# An antibody Fv against a bacterial GFA family protein

The surface that this antibody covers on its target, a bacterial GFA family protein, is assembled from loops, strands and helices. It is largely polar, with several arginines, some acidic residues and a few exposed hydrophobic side chains. The structures and effects on binding described here are a prediction model's estimates, presumably reasonable ones, and none has been measured.

Target sequence: MALPKDAITGGCQCGAVRYALEPKPYKIYVCHCLECQKQSASAFGLSMPLKFEDLALEGETAEYVRSTDSGARTRCIFCRQCGTRLYHRSDRSPEFVTIKAGTLDETHSIKPVAHIWVSRKQPWVVLDDDVPAYASQPPDLKGWRDELIGNSGRDK

Starting Fv: VH: EVQLVESGGGLVQPGGSLRLSCAASGFTINDYGIHWVRQAPGKGLEWVARIYAKDDQIRYADSVKGRFTISADTSKNTAYLQMNSLRAEDTAVYYCAKEEFYDDYSYVDVWGQGTLVTVSS VL: DIQMTQSPSSLSASVGDRVTITCRASQDIIRDGDDNLAWYQQKPGKAPKLLIYWIDNLQSGVPSRFSGSGSGTDFTLTISSLQPEDFATYYCQQHHNMILTFGQGTKVEIK

Here is the predicted structure of the unmutated complex.
Amino acid sequence: MALPKDAITGGCQCGAVRYALEPKPYKIYVCHCLECQKQSASAFGLSMPLKFEDLALEGETAEYVRSTDSGARTRCIFCRQCGTRLYHRSDRSPEFVTIKAGTLDETHSIKPVAHIWVSRKQPWVVLDDDVPAYASQPPDLKGWRDELIGNSGRDK
Amino acid sequence: EVQLVESGGGLVQPGGSLRLSCAASGFTINDYGIHWVRQAPGKGLEWVARIYAKDDQIRYADSVKGRFTISADTSKNTAYLQMNSLRAEDTAVYYCAKEEFYDDYSYVDVWGQGTLVTVSS
Amino acid sequence: DIQMTQSPSSLSASVGDRVTITCRASQDIIRDGDDNLAWYQQKPGKAPKLLIYWIDNLQSGVPSRFSGSGSGTDFTLTISSLQPEDFATYYCQQHHNMILTFGQGTKVEIK
Repeated sequence: MALPKDAITGGCQCGAVRYALEPKPYKIYVCHCLECQKQSASAFGLSMPLKFEDLALEGETAEYVRSTDSGARTRCIFCRQCGTRLYHRSDRSPEFVTIKAGTLDETHSIKPVAHIWVSRKQPWVVLDDDVPAYASQPPDLKGWRDELIGNSGRDK
Repeated sequence: EVQLVESGGGLVQPGGSLRLSCAASGFTINDYGIHWVRQAPGKGLEWVARIYAKDDQIRYADSVKGRFTISADTSKNTAYLQMNSLRAEDTAVYYCAKEEFYDDYSYVDVWGQGTLVTVSS
Repeated sequence: DIQMTQSPSSLSASVGDRVTITCRASQDIIRDGDDNLAWYQQKPGKAPKLLIYWIDNLQSGVPSRFSGSGSGTDFTLTISSLQPEDFATYYCQQHHNMILTFGQGTKVEIK
């Protein structure tokens, strides 16, 4: 598979699933909610939202479909072989996906732009004072998410 | 601007029927959840029914199942509550309300002014 | 299902007081960390008005003296300094699996 020279890449633990992203300045946030704790099997999740059209993925995946309070169905995609959770995609906004940023090949340069759901944060986790933290969601959730994906600044 | 306007309320005998309308403006009804919520005189709020017409997602409170039917006509941008076999305890102001979505998350953000239904002999 | 119990059922307060209203769910129904709990204000003869959604998100146009908090089964609406226009009935509301459940209401009256 030929990749763009500056593509951002990642994959599952076993290597059977690989992905490449369009080379854009993606933003990453930390979610402390209980669902993200279960999804990550850890203290929090690292979320990187992007347009589905910017994701190129190869390898066999499986899904877990979750029903939500709004009635939306959220598809949680994982490697069929090793179970690594790769991204999720809501039926309410199928043009977008959220990558689990721990699956990126380069993780040392990750600098999250926000913490959300800190009301559920495990007490031992210490937050950087310079990064915004929200008890649940940011005040303008739709606008905040658009800024993370670059929708509001795309045509400048 | 986003608005909901209820109509169709009135006086009806027990066992009778009424159809309430919830006319939407400023948004496309098909893209959002629409709820009916009622309030008996001097009482609190009681959820009645929900429709999200785009996905055919409908729910009813147990107190109205089998008697009330919620529907939507996308071409008229209007939701309806057909109320059959009305009882005295159905006497209330009926509100319709809009449910805003963002993927898994939602909240009810806009309410109509309500229409009064009185079920009395 | 879920039952939402507000406390107190009514209270009397003076302008400038700090007012706290609590809401308790009959069971812990936290999914995705998105506790879908809202607070509404209703004045006589008027439709309910959304104050707070998702526990602590203030609706646009609502004064900053209103705040929400809580987790699990216990939630709180706080008015930091009560104003004359705040005398009203307040409702909490849980949204779970497309169903809304309201608390019975808390009437805030002039002392």

Residues are numbered sequentially along each chain, not by an antibody convention. Antibody residues are marked heavy or light, and all others belong to the target.

In the starting model, light CDR3 meets the turn formed by Asp69, Ser70 and Gly71. The heavy chain approaches the same turn and reaches Arg92, Leu141 and Arg145. Light CDR1 lies by Glu35, Trp117 and Arg120, and light CDR2 by Ser136 and Gln137. Each variant is compared with its parent, the best design up to that point.

1. The variant with heavy Asp55 to Glu and light His95 to Met shows better predicted binding. Heavy Asp55 only grazes Arg92, whereas glutamate, longer by one methylene, lies against it and forms a salt bridge. Light Met95 gives up the histidine's hydrogen bond to the Asp69 backbone and instead rests its flexible side chain on Asp69 and Ser70. Nearby, heavy Asp104 gains a hydrogen bond to Ser90, while heavy Tyr52 loses touch with Arg92. Either mutation could account for the gain, and both pass into the new parent.

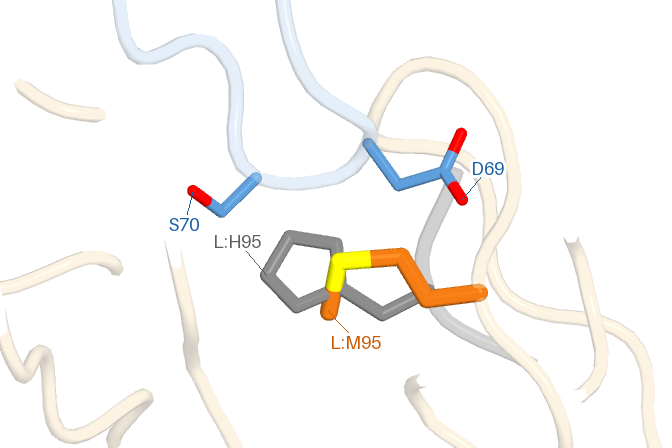
Light His95 to Met beside Asp69 and Ser70, with the old side chain in gray, the new one in orange and target residues in blue. Dashes in these pictures mark polar contacts in a single prediction; the text counts only contacts that most of the models share.

2. Light Gly33 to Glu and light Ile99 to Gln, when placed in the parent, leave predicted binding about where it was. Light Gly33 has no steady contact, and the glutamate that replaces it touches Cys33 and Trp117 without finding a partner for its charge. Light position 99 makes no lasting contact as either residue. Added surface contact evidently need not bring an advantage, and the parent is retained.

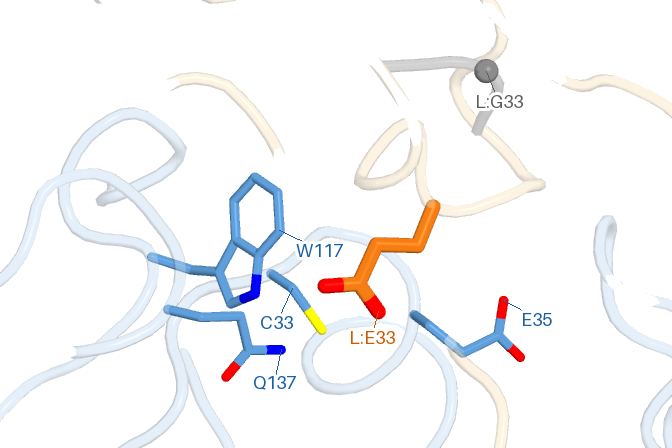
Light Gly33 to Glu near Cys33, Glu35, Trp117 and Gln137, with the old binder laid onto the new pose.

3. The change of light Asp56 to Pro and light Asn57 to Ser seems to hurt predicted binding greatly. In the parent, both residues hydrogen-bond to Ser136, and light Asp56 also touches Ala135. The variant cannot be placed on the target with confidence, so its own contacts are unknown. Proline lacks a polar side chain and constrains the backbone, and serine has less reach than asparagine, so a weakened hold on Ser136 is a plausible cause. Neither mutation is kept.

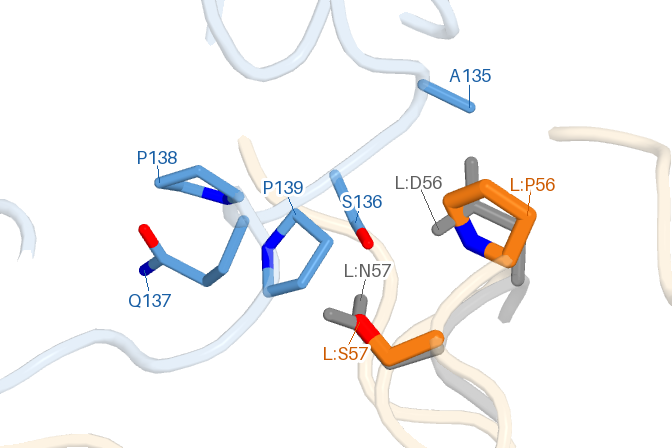
Light Asp56 to Pro and light Asn57 to Ser by the stretch from Ala135 to Pro139, with the variant laid onto the parent's pose.

4. The variant with light Asp34 to Phe and light Asn57 to Asp shows far poorer predicted binding. Again the model settles on no reliable arrangement. Light Asp34 has no steady contact to lose, though a bulky ring could disturb its loop. Aspartate at light 57 keeps the shape of asparagine but cannot donate a hydrogen bond from its side chain, which may matter beside Ser136. This variant and the previous one both remove light Asn57, but the accompanying mutations prevent assigning it the loss. The parent stands.

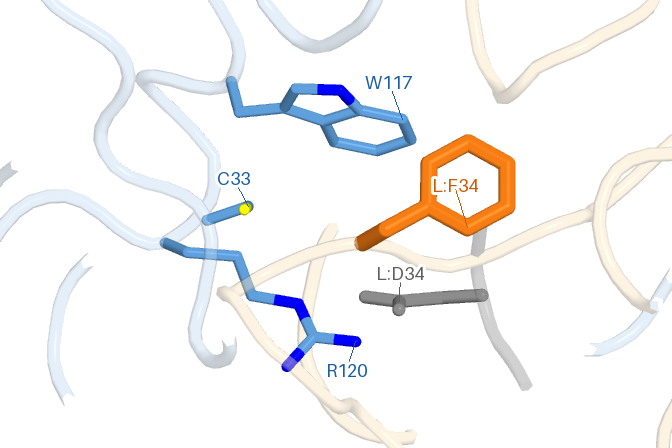
Light Asp34 to Phe near Cys33, Trp117 and Arg120, with the variant laid onto the parent's pose.

5. Heavy Gln57 to Val and light Met95 to Asn, introduced together, shift predicted binding sharply for the worse. In the parent, heavy Gln57 lies against Gly71 and hydrogen-bonds to its backbone, while light Met95 covers Asp69 and Ser70. Valine cannot make that side-chain bond, and asparagine is shorter and more polar than methionine. No trustworthy pose emerges, perhaps because two supports of the same turn are altered at once. Both mutations are dropped.

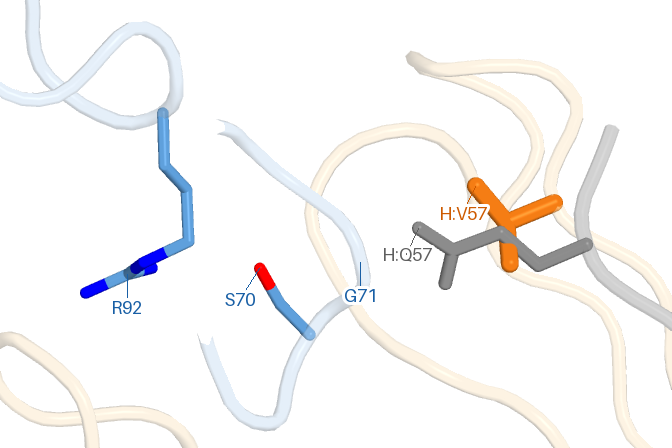
Heavy Gln57 to Val near Ser70, Gly71 and Arg92.

6. The change of light Arg31 to Gly and light Trp54 to Tyr seems, in the model, to hurt binding. Light Arg31 has no steady contact in this parent, and glycine merely brushes Glu35. Tyrosine at light 54 preserves the backbone hydrogen bond to Ser136 and the contact with Gln137, but touches Trp117 in place of Leu141. The larger indole may be the better cover for that leucine, although glycine could also loosen light CDR1. The parent is unchanged.

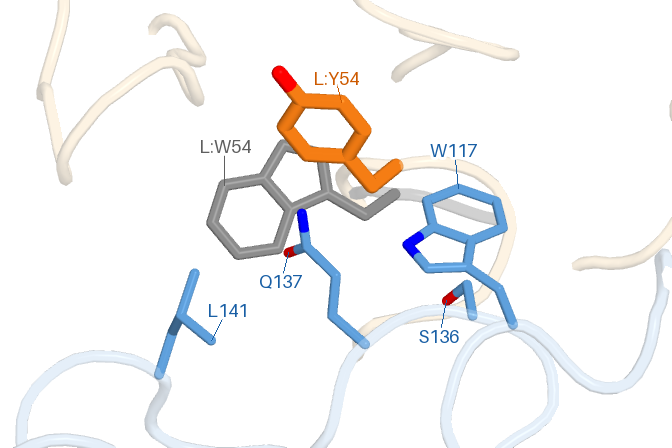
Light Trp54 to Tyr among Trp117, Ser136, Gln137 and Leu141.

7. The variant with heavy Tyr102 to Ile and light Met98 to Gln shows poorer predicted binding. Heavy Tyr102 spreads along a helix, touching Leu141, Lys142 and Arg145 and hydrogen-bonding to the Leu141 backbone. Isoleucine retains only the nonpolar contact with Leu141. Light Gln98, like the methionine, pairs its backbone with that of Asp69 and touches Gly71. The visible losses therefore point to the tyrosine, whose ring suits the long stems of lysine and arginine. Neither mutation is carried forward.

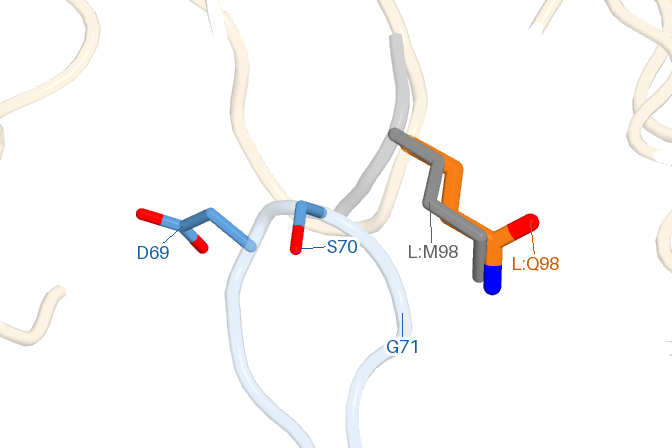
Light Met98 to Gln beside Asp69, Ser70 and Gly71.

8. Heavy Phe101 to Asp and heavy Tyr102 to Val, when placed in the parent, shift predicted binding unfavorably. Heavy Asp101 replaces a ring contact with Arg92 by a salt bridge. Heavy Val102 touches Gln137 and Leu141 but, like isoleucine, leaves Lys142 and Arg145. The antibody moves on the target, and heavy CDR3 loses hydrogen bonds to Ser70 and Ser93, while heavy CDR2 gains contact with Arg92. An exposed salt bridge, which competes with water, apparently does not repay the loss of both aromatic rings. The parent stays.

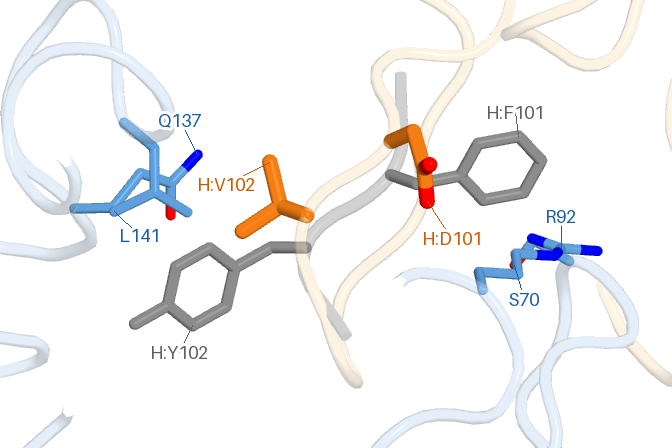
Heavy Phe101 to Asp and heavy Tyr102 to Val near Ser70, Arg92, Gln137 and Leu141, with the old binder laid onto the new pose.

9. The combined change of heavy Ile29 to Val, heavy Tyr32 to Asp, heavy Asp103 to Gly and light Gly33 to Glu seems to help predicted binding. Neither heavy CDR1 position has a steady contact before or after. Heavy Gly103 gives up the aspartate's hydrogen bonds to Arg92 and Ser93 and its salt bridge with Arg145. Light Glu33 now takes over Arg145, lying among Tyr29, Cys31 and Ile116, with a hydrogen bond to Tyr29 and a backbone bond to Gln137. Light Asp28 also gains a salt bridge with Arg120, and light Ile30 reaches Trp117.

The same glutamate finds no charged partner in variant 2, where heavy Asp103 is still present. Removing that aspartate may free Arg145 for it, though the other sequence differences leave this an inference. All four mutations enter the parent.

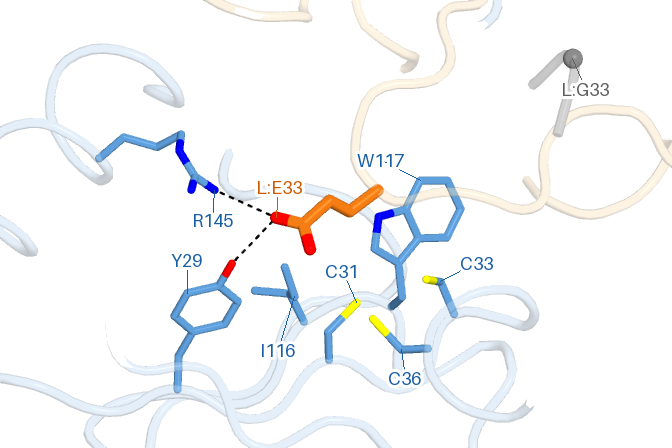
Light Gly33 to Glu among Tyr29, Cys31, Ile116, Trp117 and Arg145, with the old binder laid onto the new pose.

10. The variant with light Ile30 to Leu and light Ile99 to Gln shows better predicted binding. Leucine keeps the isoleucine's contact with Trp117 and its backbone hydrogen bond to Arg120, and light position 99 again has no steady contact. The gains lie elsewhere: light Glu33 adds a backbone hydrogen bond to Trp117, and light Asp35 touches Asp69. Leucine, branching farther from the backbone, may let the loop settle more closely, but the contacts at the mutated positions do not explain the result. This variant becomes the parent.

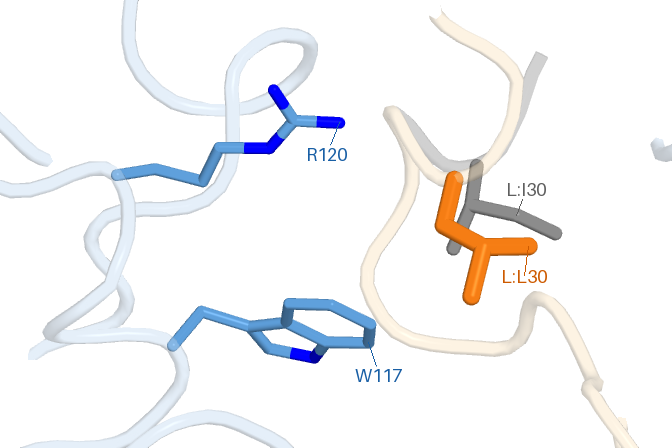
Light Ile30 to Leu beside Trp117 and Arg120.

11. Light Leu30 to Pro and light Arg31 to Lys, set into this parent, shift predicted binding very unfavorably. Proline, which has no backbone NH, keeps neither the bond to Arg120 nor the contact with Trp117. Light Arg31 by now rests against Leu34 and makes backbone-to-backbone hydrogen bonds with Leu34 and Glu35, which lysine only skims. The pose moves, and heavy Tyr102 leaves Lys142 and Arg145. Since the positive charge is conserved, a distorted loop is the likelier cause. Both mutations are discarded.

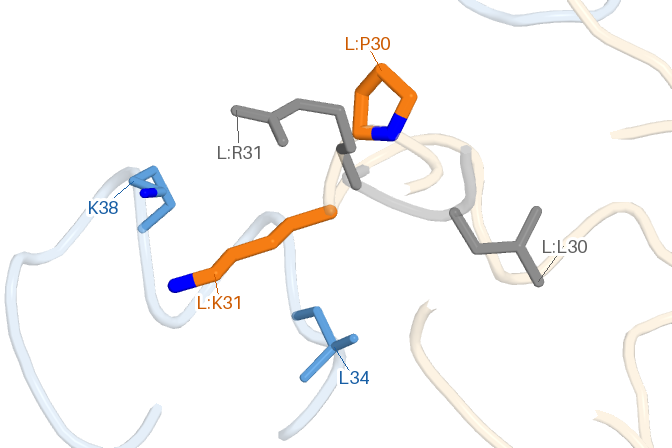
Light Leu30 to Pro and light Arg31 to Lys near Leu34 and Lys38, with the old binder laid onto the new pose.

12. The change of light Arg31 to Met and light Glu33 to Tyr seems to hurt badly in the prediction. Neither new residue holds a steady contact, so the bonds to Leu34 and Glu35 vanish along with the glutamate's whole network around Tyr29 and Arg145. Tyrosine is uncharged and may be too bulky for that site. The antibody again shifts, with heavy Tyr102 losing Lys142 and Arg145, which suggests that light CDR1 helps position the entire Fv. The parent is kept.

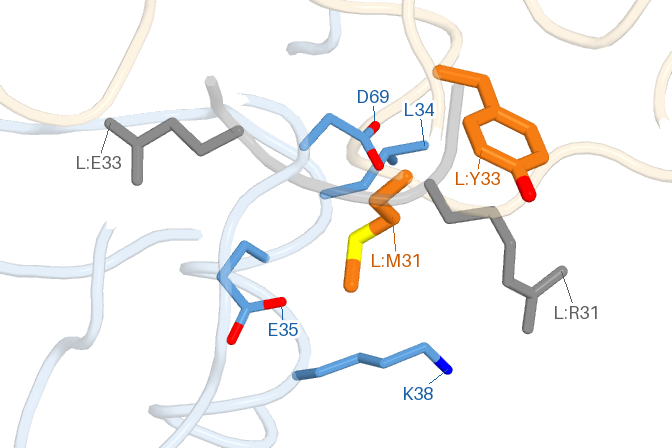
Light Arg31 to Met and light Glu33 to Tyr near Leu34, Glu35, Lys38 and Asp69, with the old binder laid onto the new pose.

13. The variant with heavy Ala53 to Thr and light Tyr53 to Met shows better predicted binding. Neither new residue steadily touches the target, and of the old ones only light Tyr53, in the framework, grazes Lys142. Their neighbors rearrange, however. Light Trp54 leaves Lys142 to touch Gln137 and regain its backbone bond to Ser136. Light Asn57 moves its hydrogen bond from the backbone of Pro139 to that of Gln137, and heavy Tyr107 loses a bond to Lys142. The benefit appears indirect, possibly a better seating of light CDR2, and both mutations are carried forward.

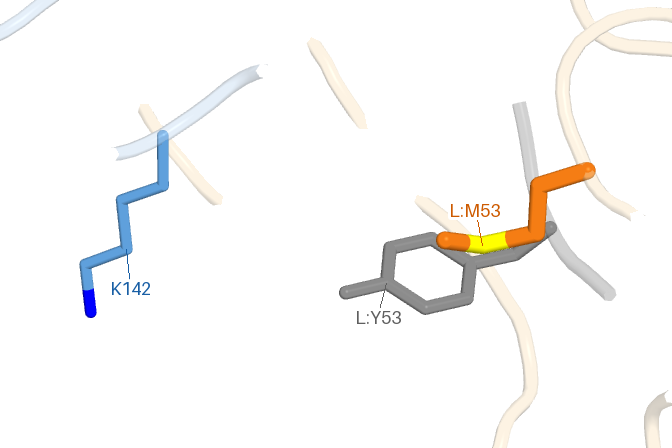
Light Tyr53 to Met near Lys142.

14. Light Arg31 to Tyr and light Met95 to His, when placed in the parent, shift predicted binding strongly for the worse. Light His95 recovers its original hydrogen bond to the Asp69 backbone and touches Ser70. Light Tyr31 loses the arginine's hold on Leu34 and Glu35, while light Ile29 loses its backbone bond to Arg120 and light Glu33 parts from Tyr29. Removing a positive charge near Arg120 might be expected to help, but disruption of the loop seems to outweigh any relief. The histidine may contribute too, and neither mutation is kept.

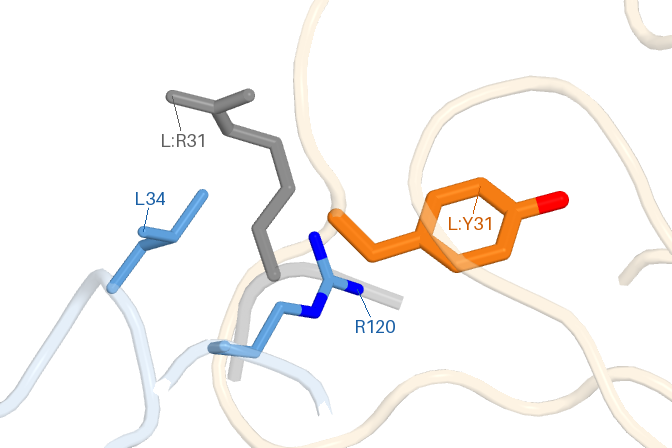
Light Arg31 to Tyr near Leu34 and Arg120.

15. The change of heavy Glu55 to Ser and light Leu30 to Gly seems to hurt predicted binding severely. Serine is short and neutral, and both the contact and the salt bridge with Arg92 disappear. Light Gly30 forms a backbone bond with Leu34 but abandons Trp117 and Arg120, and light Arg31 no longer rests against Leu34. Like proline, glycine lacks the projecting nonpolar side chain that presumably steadies the loop on Trp117. The two losses cannot be separated, and the parent remains.

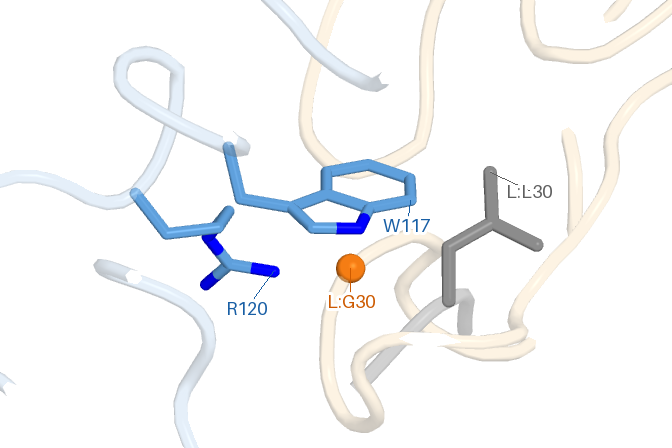
Light Leu30 to Gly beside Trp117 and Arg120.

The best design overall is variant 13, which has a confidently modelled interface and is predicted to bind far better than the starting Fv. Its heavy chain carries Ile29 to Val, Tyr32 to Asp, Ala53 to Thr, Asp55 to Glu and Asp103 to Gly. Its light chain carries Ile30 to Leu, Gly33 to Glu, Tyr53 to Met, His95 to Met and Ile99 to Gln.

Final Fv: VH: EVQLVESGGGLVQPGGSLRLSCAASGFTVNDDGIHWVRQAPGKGLEWVARIYTKEDQIRYADSVKGRFTISADTSKNTAYLQMNSLRAEDTAVYYCAKEEFYGDYSYVDVWGQGTLVTVSS VL: DIQMTQSPSSLSASVGDRVTITCRASQDILRDEDDNLAWYQQKPGKAPKLLIMWIDNLQSGVPSRFSGSGSGTDFTLTISSLQPEDFATYYCQQMHNMQLTFGQGTKVEIK

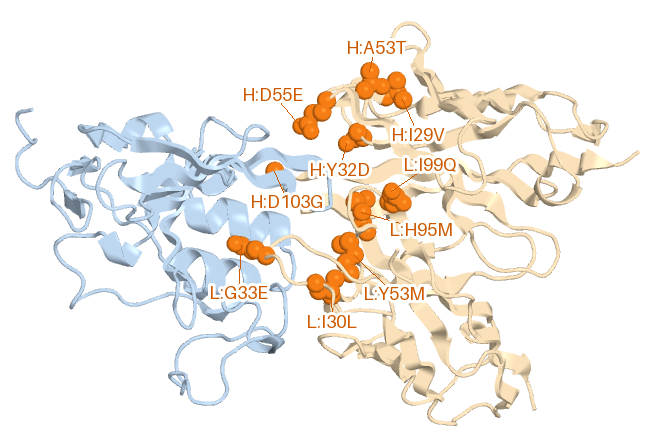
The whole final complex, with the target in pale blue, the binder in pale orange and the side chains that differ from the start as orange spheres.

For this target, the predictions favor acidic side chains long enough to reach its arginines: glutamate at heavy 55 for Arg92, and glutamate at light 33 for Arg145 and Tyr29, the latter in the company of glycine at heavy 103. They favor a light CDR1 whose backbone can bond to Leu34, Glu35 and Arg120, with leucine at light 30 against Trp117 and arginine at light 31. Aromatic rings suit heavy 101 against Arg92, heavy 102 along Lys142 and Arg145, and light 54 over Gln137 and Leu141. The turn from Asp69 to Gly71 is held by methionine at light 95, the backbone of light 98 and the amide of heavy Gln57, while light Asn57 bonds to the backbone around Gln137.

The predictions disfavor proline or glycine at light 30, replacements for light Arg31, a bulky ring at light 33, small aliphatic residues at heavy 102, and loss of the hydrogen-bonding groups in light CDR2 or at heavy 57. Because every variant combines mutations, these preferences are best read as features that work together in the model, with the share of each still uncertain.